The target is a bacterial conjugal transfer protein.

Target sequence: MFNDWFVLLKKLSKNNYSTKDIICPECGQKNIECIFVGNSTTHIGYLPIWCRSCNKGIQISRVEIPKKVNMIEFGDLEAIKNMIPSFEHIVPK

Starting antibody Fv, with heavy chain (HC) and light chain (LC) each numbered sequentially: VH: QVQLVQSGAEVKKPGASVKVSCKASGYEVFFLSIHWVRQAPGQGLEWMGYISRLDDDKEYNQKFKDRVTMTRDTSTSTVYMELSSLRSEDTAVYYCARRDSESGTLAYWGQGTLVTVSS VL: DVVMTQSPLSLPVTLGQPASISCRSSQSLQDSNGDTFLHWFQQRPGQSPRRLIYKASNRDSGVPDRFSGSGSGTDFTLKISRVEAEDVGVYYCSQDLVDPPTFGGGTKVEIK

Structure prediction before any mutation:
């Protein structure tokens, strides 16, 4: 359910986007991952959040990236491909 | 369209504090920060800081660090800028502003709030 | 802080004539991707600032094509090809590459 993923996003934002001990709202496993992708000068980009176990998640676009959090540059296509799998996007109704 | 609506003009005495509000409407309520910029009468623009709409990220210009506090109320999509220990040189119009996501630079400005500090 | 120096401070112009405003930064405003973080704002009397040009030369939506921006590195120019009565106001350059963001001192354009 998209609302459950939004609650998960709020948890992440309060803990510097650490996925440790974060439970997947779809399958219940502790296998959540996320990484910001964006422009390192403007710190604007997107945030995919997914579960390694069930391959479901969300993607938040047009998001400001905190300056203390690791990110991938938009142009680093190889890093994006290697670190972010294809996953099923849960969308709002 | 994105709109930034600020609270009304204030008159304060030296040593007091002022708290100016900025209500953002439209998409991106929690995705992009609100910046504060002030302009003394007949003078230029001075950046004061920003506050994130989603997380606790914020940064103040070192000039104001000890006197400025920025807070938010997520339930009303409102941010606040409070400036304490006011002096006459703090008399200014205070603007809230926001970047657009495409360019990444300031694009949307509130109407401004005049704060007058006089004895 | 990055110092932004504008000239002239006051620019009286005859209607229909060109106007040119200079802005110089104390250090390069180009990032590692080659983008330049120099922007121009117009403030009409009694109004909030309005963005005209972003990243040195990109005209914002709704800005007349008589406005153009140019320059690179540390030296930048805003040009108005033919000044109209509605162009009266103060023009500011700004940078947001290096924290804190800073603004130039302003150039007051007025009709003589």
């Amino acid at each position: 359910m998209f609302n459950d993923w939004f609650v998960l996003l709020k948890k992440l934002s309060k803990n510097n986007y650490s996925t440790k001990d974060i439970i997947c709202p779809e399958c219940g496993q502790k296998n959540i991952e996320c990484i910001f992708v964006g422009n390192s000068t403007t710190h604007i980009g997107y945030l995919p959040i997914w579960c390694r176990s069930c391959n479901k998640g969300i993607q938040i676009s047009r998001v400001e990236i905190p300056k203390k959090v690791n990110m991938i540059e938009f142009g680093d296509l190889e890093a994006i491909k290697n670190m972010i799998p294809s996953f099923e996007h849960i969308v709002p109704k | 369209q994105v709109q930034l609506v600020q609270s009304g003009a204030e008159v304060k005495k030296p040593g007091a504090s002022v708290k100016v509000s900025c209500k953002a409407s439209g998409y991106e309520v929690f995705f992009l920060s609100i910046h504060w910029v002030r302009q003394a009468p007949g003078q230029g623009l001075e950046w004061m800081g920003y506050i994130s709409r989603l997380d606790d990220d914020k940064e103040y210009n070192q000039k104001f660090k000890d006197r400025v506090t920025m807070t938010r109320d997520t339930s009303t999509s409102t941010v606040y800028m409070e400036l304490s220990s006011l002096r006459s040189e703090d008399t200014a119009v205070y603007y809230c502003a926001r970047r657009d996501s495409e360019s990444g630079t300031l694009a949307y400005w509130g109407q401004g709030t005049l704060v007058t500090v006089s004895s | 802080d990055v110092v932004m120096t504008q000239s002239p401070l006051s620019l009286p112009v005859t209607l229909g004539q060109p106007a040119s405003i200079s802005c110089r930064s104390s250090q390069s405003l180009q990032d590692s991707n080659g983008d330049t973080f120099l922007h121009w704002f117009q403030q009409r009397p009694g109004q909030s600032p309005r963005r005209l040009i972003y990243k040195a030369s990109n005209r914002d939506s709704g800005v007349p094509d008589r406005f153009s921006g140019s320059g690179s590195g540390t030296d930048f120019t805003l040009k108005i090809s033919r000044v109209e009565a509605e162009d009266v106001g103060v023009y500011y350059c700004s940078q947001d590459l290096v924290d804190p963001p800073t603004f130039g001192g302003g150039t007051k354009v007025e009709i003589k």

All structures and shifts in binding are computed predictions, and none is confirmed by measurement.

## Mutant 1

HC Ser52Leu + LC Asn33Tyr is a predicted gain for binding. HC Ser52 has no stable contact, whereas leucine rests against target Glu64 and Pro66. LC Asn33 only grazes target Asn39 and Glu73, while tyrosine lies against the former and hydrogen-bonds to the latter. Elsewhere, HC Asp57 gains a hydrogen bond to the backbone of target Lys67, and HC Arg99 settles against target Glu64. Both larger side chains seem to fill unused space, but neither can be credited alone. Both are carried into the working design.

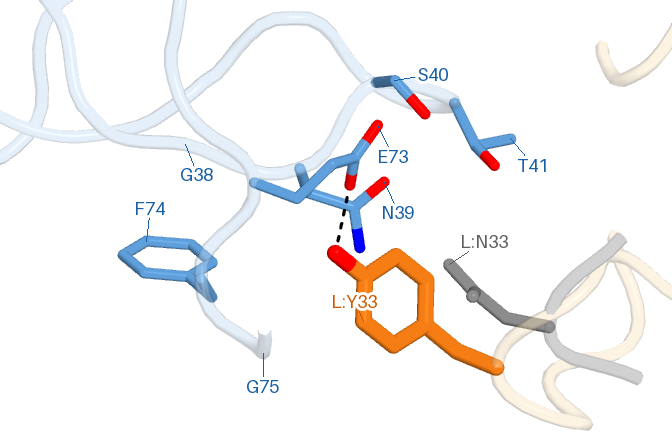
LC Asn33Tyr near target Asn39 and Glu73, with the old side chain in gray, the new one in orange and target residues in blue. Here and below, any dashes link polar atoms that lie close in one sampled model; a bond that most other predictions lack is treated as absent in the text.

## Mutant 2

The binder is altered by LC Phe37Leu, and its predicted grip on the target loosens. The phenyl ring covers target Thr41 and Thr42, but leucine hardly reaches Thr41, and the hydrogen bond from LC Asp31 to that threonine disappears. The ring probably both supplies contact surface and supports the neighboring polar bond. Phenylalanine stays.

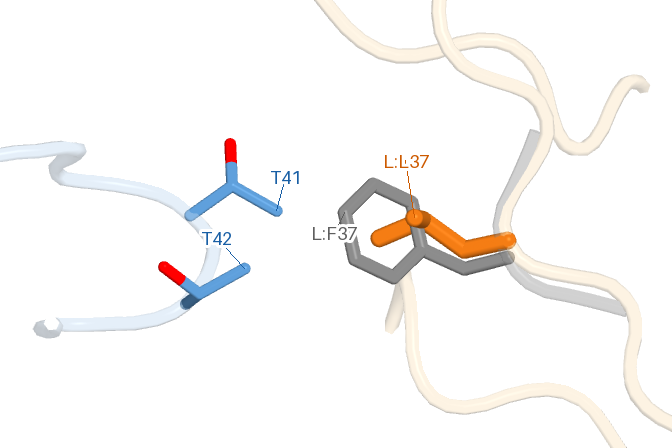
LC Phe37Leu beside target Thr41 and Thr42.

## Mutant 3

After HC Tyr50Thr, computed binding deteriorates sharply. The tyrosine only brushes target Lys67, and threonine makes no lasting contact. However, HC Asp57 loses its hold on target Pro66 and Lys67, and HC Arg99 no longer lies against target Glu64, although HC Leu32 gains contact with target Val63. The tyrosine, which is retained, may serve mainly to position its neighbors.

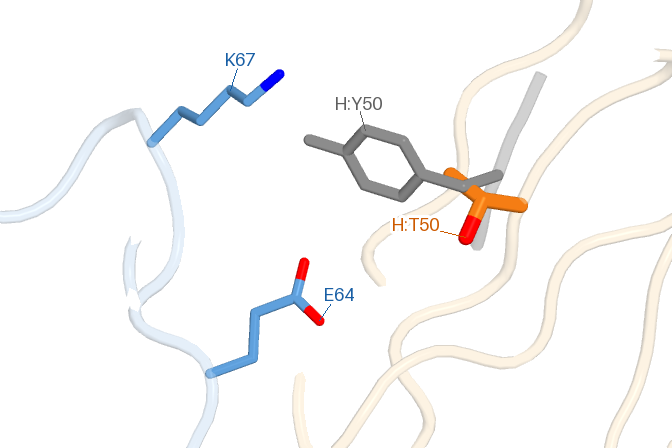
HC Tyr50Thr with target Glu64 and Lys67.

## Mutant 4

HC Glu28Gln + LC Phe37Gln is a modelled loss for binding. Neutralizing HC Glu28 removes its salt bridge to target Arg62. LC Gln37 still meets target Thr41 but not Thr42, and LC Asp31 again loses its hydrogen bond. Either change could account for the loss, and neither is kept.

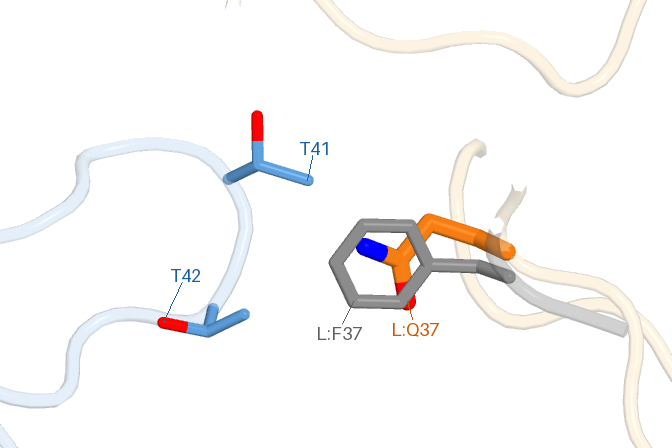
LC Phe37Gln beside target Thr41 and Thr42.

## Mutant 5

With HC Phe31Ala + LC Asp99Val, the binder's grip is expected to weaken. HC Phe31 sits among the hydrophobic target residues Phe6, Leu9, Ile60 and Val63, and its backbone hydrogen-bonds to that of target Glu64. Alanine keeps none of this, though HC Val29 and HC Phe30 pick up contacts on the same patch and may cushion the loss. LC Val99 cannot form the aspartate's salt bridge to target Lys67. The two effects cannot be separated, and the pair is discarded.

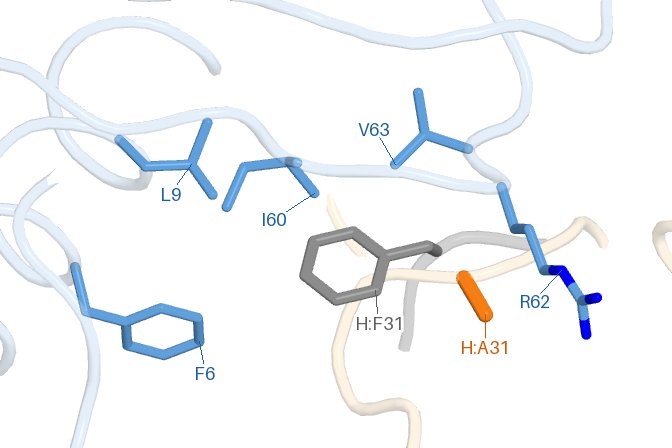
HC Phe31Ala among target Phe6, Leu9, Ile60 and Val63.

## Mutant 6

Predicted binding falls steeply after HC Arg99Gly. The arginine forms a salt bridge with target Glu64, hydrogen-bonds to the backbone of target Thr42 and lies along target Ile44. Glycine offers neither the charge nor the reach for these roles. The mutant cannot be placed reliably on the target, so its own contacts are unknown. Arginine remains.

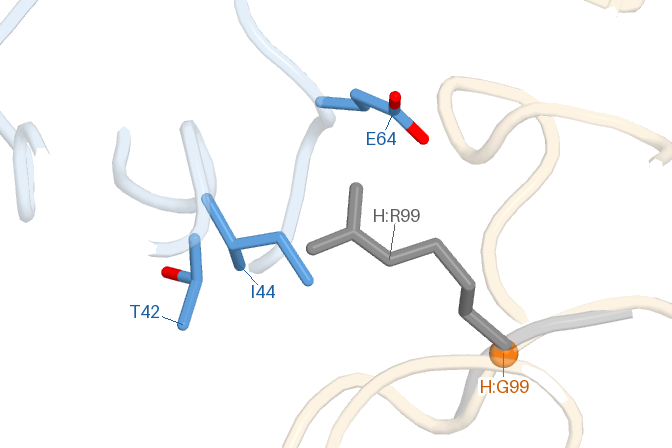
HC Arg99Gly laid onto the working design's pose, with target Thr42, Ile44 and Glu64.

## Mutant 7

HC Leu54Ala + LC Asp31Glu is a computed loss for binding. HC Ala54 gives up the leucine's contacts with Leu9 and Ser13 on a target helix. LC Glu31 still touches target Thr41 but no longer hydrogen-bonds to it. HC Asp55 also parts from target Tyr17. New contacts, from HC Arg53 to target Ser13 and from LC Tyr33 to the backbone of target Gly75, apparently do not compensate. Neither change is adopted.

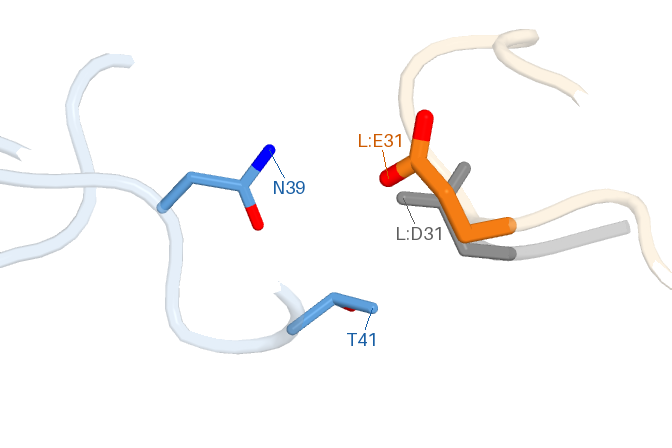
LC Asp31Glu near target Asn39 and Thr41.

## Mutant 8

The binder is altered by HC Leu52Gly, and its modelled grip loosens greatly. The leucine's contacts with target Glu64 and Pro66 vanish. HC Phe31 also loses touch with target Leu9, and HC Asp55 no longer rests against target Tyr17 and Pro66. The leucine is kept, since its nonpolar bulk appears both to cover the target and to steady nearby loops, although glycine's flexibility may add to the loss.

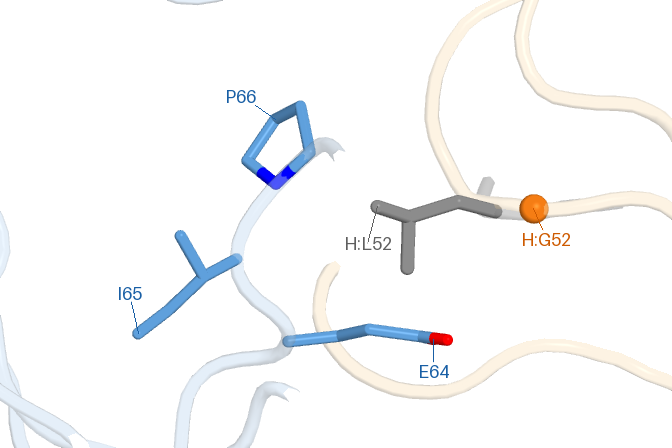
HC Leu52Gly with target Glu64, Ile65 and Pro66.

## Mutant 9

After HC Tyr27Ile + LC Leu97Asp, binding is predicted to deteriorate markedly. HC Tyr27 leans on target Phe6, and isoleucine loses this aromatic pairing. LC residue 97 only skims target Thr41 before and after. The lost ring or the added charge could be responsible, but the contacts do little to explain so large an effect. The working design is unchanged.

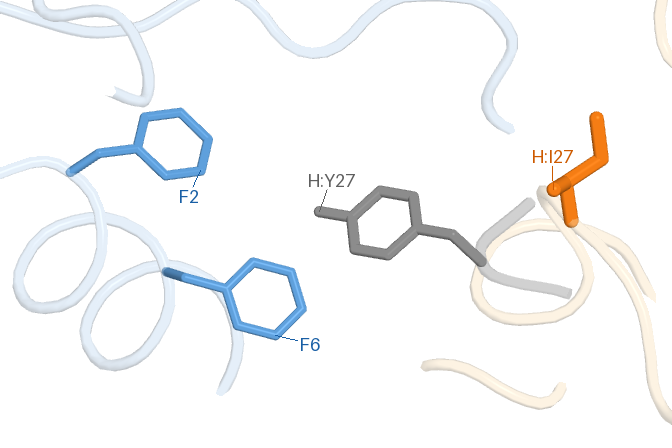
HC Tyr27Ile near target Phe2 and Phe6.

## Mutant 10

HC Asp55Ser is a predicted gain for binding. The aspartate hydrogen-bonds to target Tyr17 and touches target Pro66. Serine instead sits against target Ser13, and HC Leu54 gains a backbone hydrogen bond with that same residue. The smaller, neutral side chain may let the loop fit the target helix better, outweighing both the old contacts and those that HC Asp57 loses with target Pro66 and Lys67. The change joins the working design.

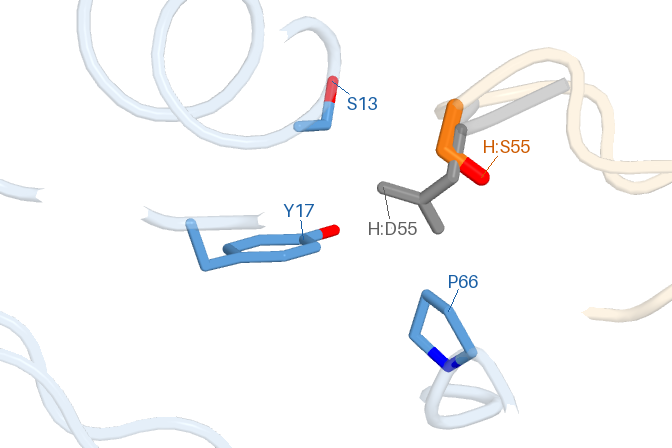
HC Asp55Ser with target Ser13, Tyr17 and Pro66.

## Mutant 11

With HC Phe31Tyr + LC Phe37Leu, the binder's computed grip becomes far weaker. HC Tyr31 keeps contact with target Ile60 and Val63 and the backbone bond to target Glu64, but loses target Phe6 and Leu9. LC Leu37 behaves as in mutant 2, withdrawing from the target threonines while LC Asp31 loses its hydrogen bond. Both changes are dropped.

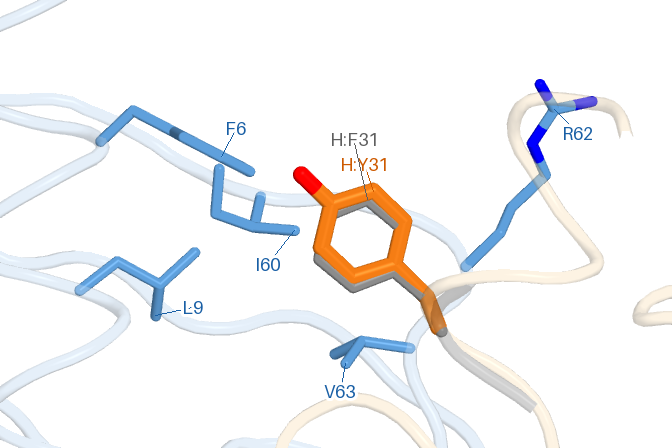
HC Phe31Tyr in the double mutant, with target Phe6, Leu9, Ile60 and Val63.

## Mutant 12

After HC Phe31Tyr alone, predicted binding remains comparable. Tyrosine again loses target Phe6 and Leu9 while holding target Ile60, Val63 and the Glu64 backbone, which suggests that the retained contacts suffice. LC Phe37Leu is thus the likelier source of harm in mutant 11, although the contacts do not explain why that loss exceeds the one in mutant 2. The working design keeps phenylalanine.

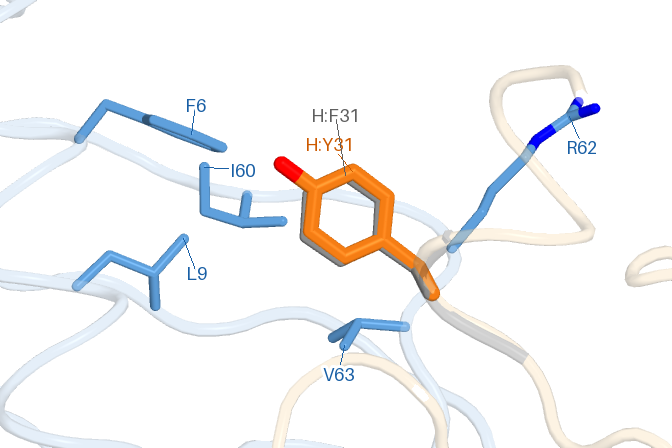
HC Phe31Tyr alone, with target Phe6, Leu9, Ile60 and Val63.

## Mutant 13

LC Asp31Glu is a large modelled loss for binding. The charge and the contact with target Thr41 are preserved, but the hydrogen bond is not. The extra methylene probably carries the carboxylate out of bonding position. The milder loss in mutant 7, which includes this change in a different background, is unexplained. Aspartate is retained.

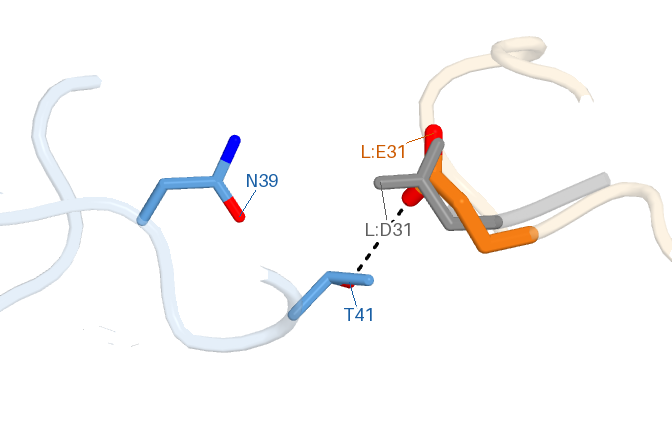
LC Asp31Glu alone, near target Asn39 and Thr41.

## Mutant 14

The binder is altered by HC Tyr50Gly, and its grip is expected to loosen severely. Little direct contact is lost, only a glancing one with target Lys67. Yet HC Asp57 loses a salt bridge to target Lys68 and, as with threonine, HC Arg99 fits less closely against target Glu64. This again suggests a supporting role for the tyrosine, which stays.

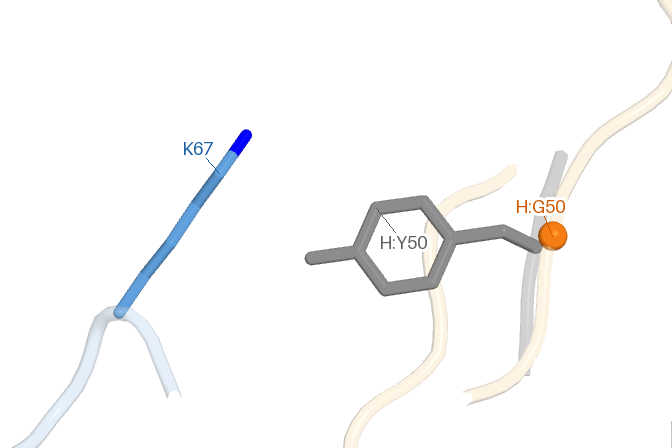
HC Tyr50Gly beside target Lys67.

## Mutant 15

Computed binding deteriorates after LC Asp31Gln. Glutamine preserves both the contact and the hydrogen bond with target Thr41, but LC Tyr33 loses its hydrogen bond to target Glu73. Keeping the threonine bond may explain why it fares less badly than glutamate. Both longer side chains seem to disturb a polar network that fits the shorter aspartate, and the change is rejected.

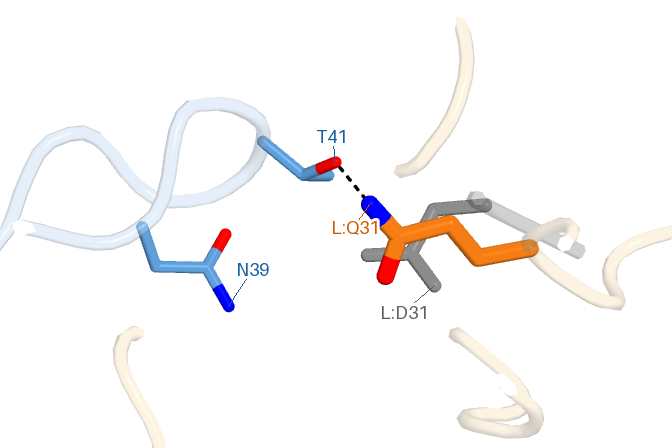
LC Asp31Gln near target Asn39 and Thr41.

## Mutant 16

HC Ser103Ala is a large predicted loss for binding. The serine makes only marginal contact with target Thr42, and alanine has no consistent partner. HC Leu32 separates from target Ile44, and HC Ser55 from target Ser13. Direct contacts do not explain the size of the loss, though the hydroxyl may help shape the third HC binding loop. Serine is kept.

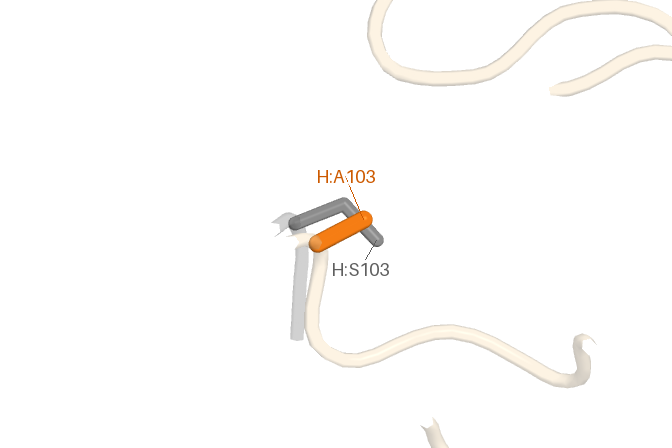
HC Ser103Ala, with no target residue close enough to be drawn.

## Mutant 17

With LC Tyr33Thr + LC Phe37Gln, the modelled grip slackens greatly. LC Thr33 loses the tyrosine's contacts with target Asn39 and Glu73. LC Gln37 leaves target Thr42 and scarcely meets Thr41, and the LC Asp31 hydrogen bond breaks again. Removing both rings probably strips this loop of most of its hold, though their shares are unresolved. Neither change is carried forward.

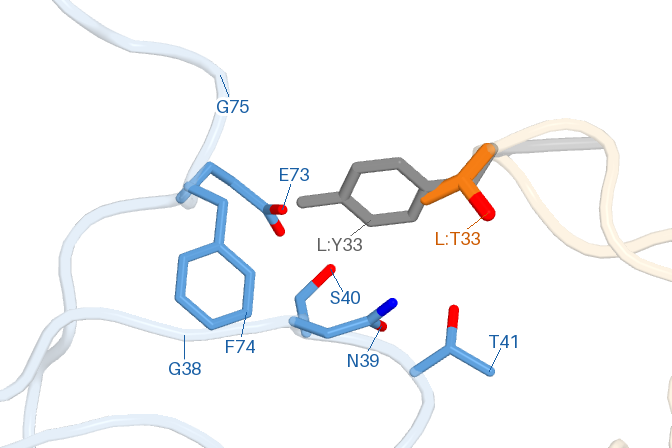
LC Tyr33Thr near target Asn39 and Glu73.

## Mutant 18

After HC Tyr50Arg, binding is predicted to decline. Arginine places a positive charge near target Lys67, which the tyrosine merely brushes. Salt bridges from HC Glu28 to target Arg62 and from HC Asp57 to target Lys68 are lost, as is the close fit of HC Arg99 against target Glu64. Repulsion may contribute, yet the loss is smaller than with threonine or glycine, suggesting that bulk partly replaces the ring's support. Tyrosine remains.

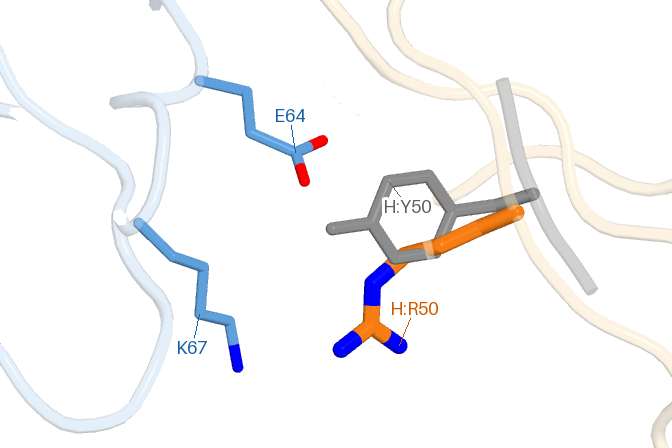
HC Tyr50Arg with target Glu64 and Lys67.

## Final design and target preferences

The best design carries HC Ser52Leu + HC Asp55Ser + LC Asn33Tyr. It is predicted to bind far better than the starting antibody, and its interface is modelled with confidence.

Final sequence: VH: QVQLVQSGAEVKKPGASVKVSCKASGYEVFFLSIHWVRQAPGQGLEWMGYILRLSDDKEYNQKFKDRVTMTRDTSTSTVYMELSSLRSEDTAVYYCARRDSESGTLAYWGQGTLVTVSS VL: DVVMTQSPLSLPVTLGQPASISCRSSQSLQDSYGDTFLHWFQQRPGQSPRRLIYKASNRDSGVPDRFSGSGSGTDFTLKISRVEAEDVGVYYCSQDLVDPPTFGGGTKVEIK

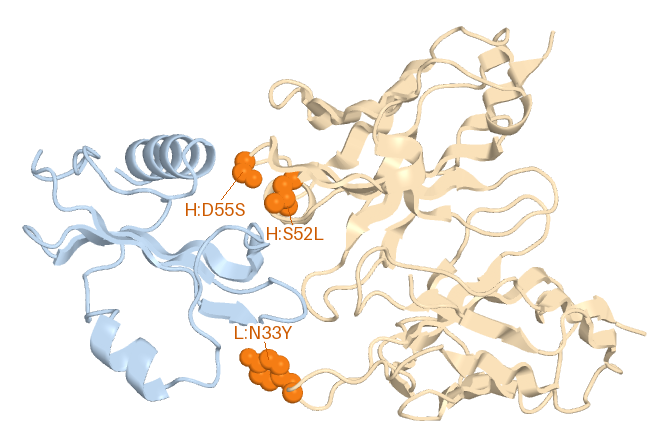
The whole final complex, with the target in pale blue, the binder in pale orange and side chains that differ from the start as orange spheres.

The predictions favor a binder that surrounds target Glu64, with the long, positive HC Arg99 as its charge partner, HC Ser33 supplying hydrogen bonds, and nonpolar HC Leu32 and HC Leu52 alongside. The adjoining hydrophobic patch at target Ile60 and Val63 suits an aromatic residue at HC 31, either phenylalanine or tyrosine. Near target Ser13, serine is preferred to aspartate at HC 55.

Around target Thr41 and Thr42, they favor a short aspartate at LC 31 and a phenyl ring at LC 37, with LC Tyr33 reaching target Asn39 and Glu73. Acidic HC Glu28, HC Asp57 and LC Asp99 complement target Arg62, Lys68 and Lys67, respectively, although none is tested alone.

The predictions disfavor glycine at HC 52 or HC 99, a longer side chain at LC 31, loss of the ring at LC 37 and, probably, positive charge beside target Lys67. They also favor keeping HC Tyr50 and HC Ser103, which hardly touch the target but appear to support the residues that do.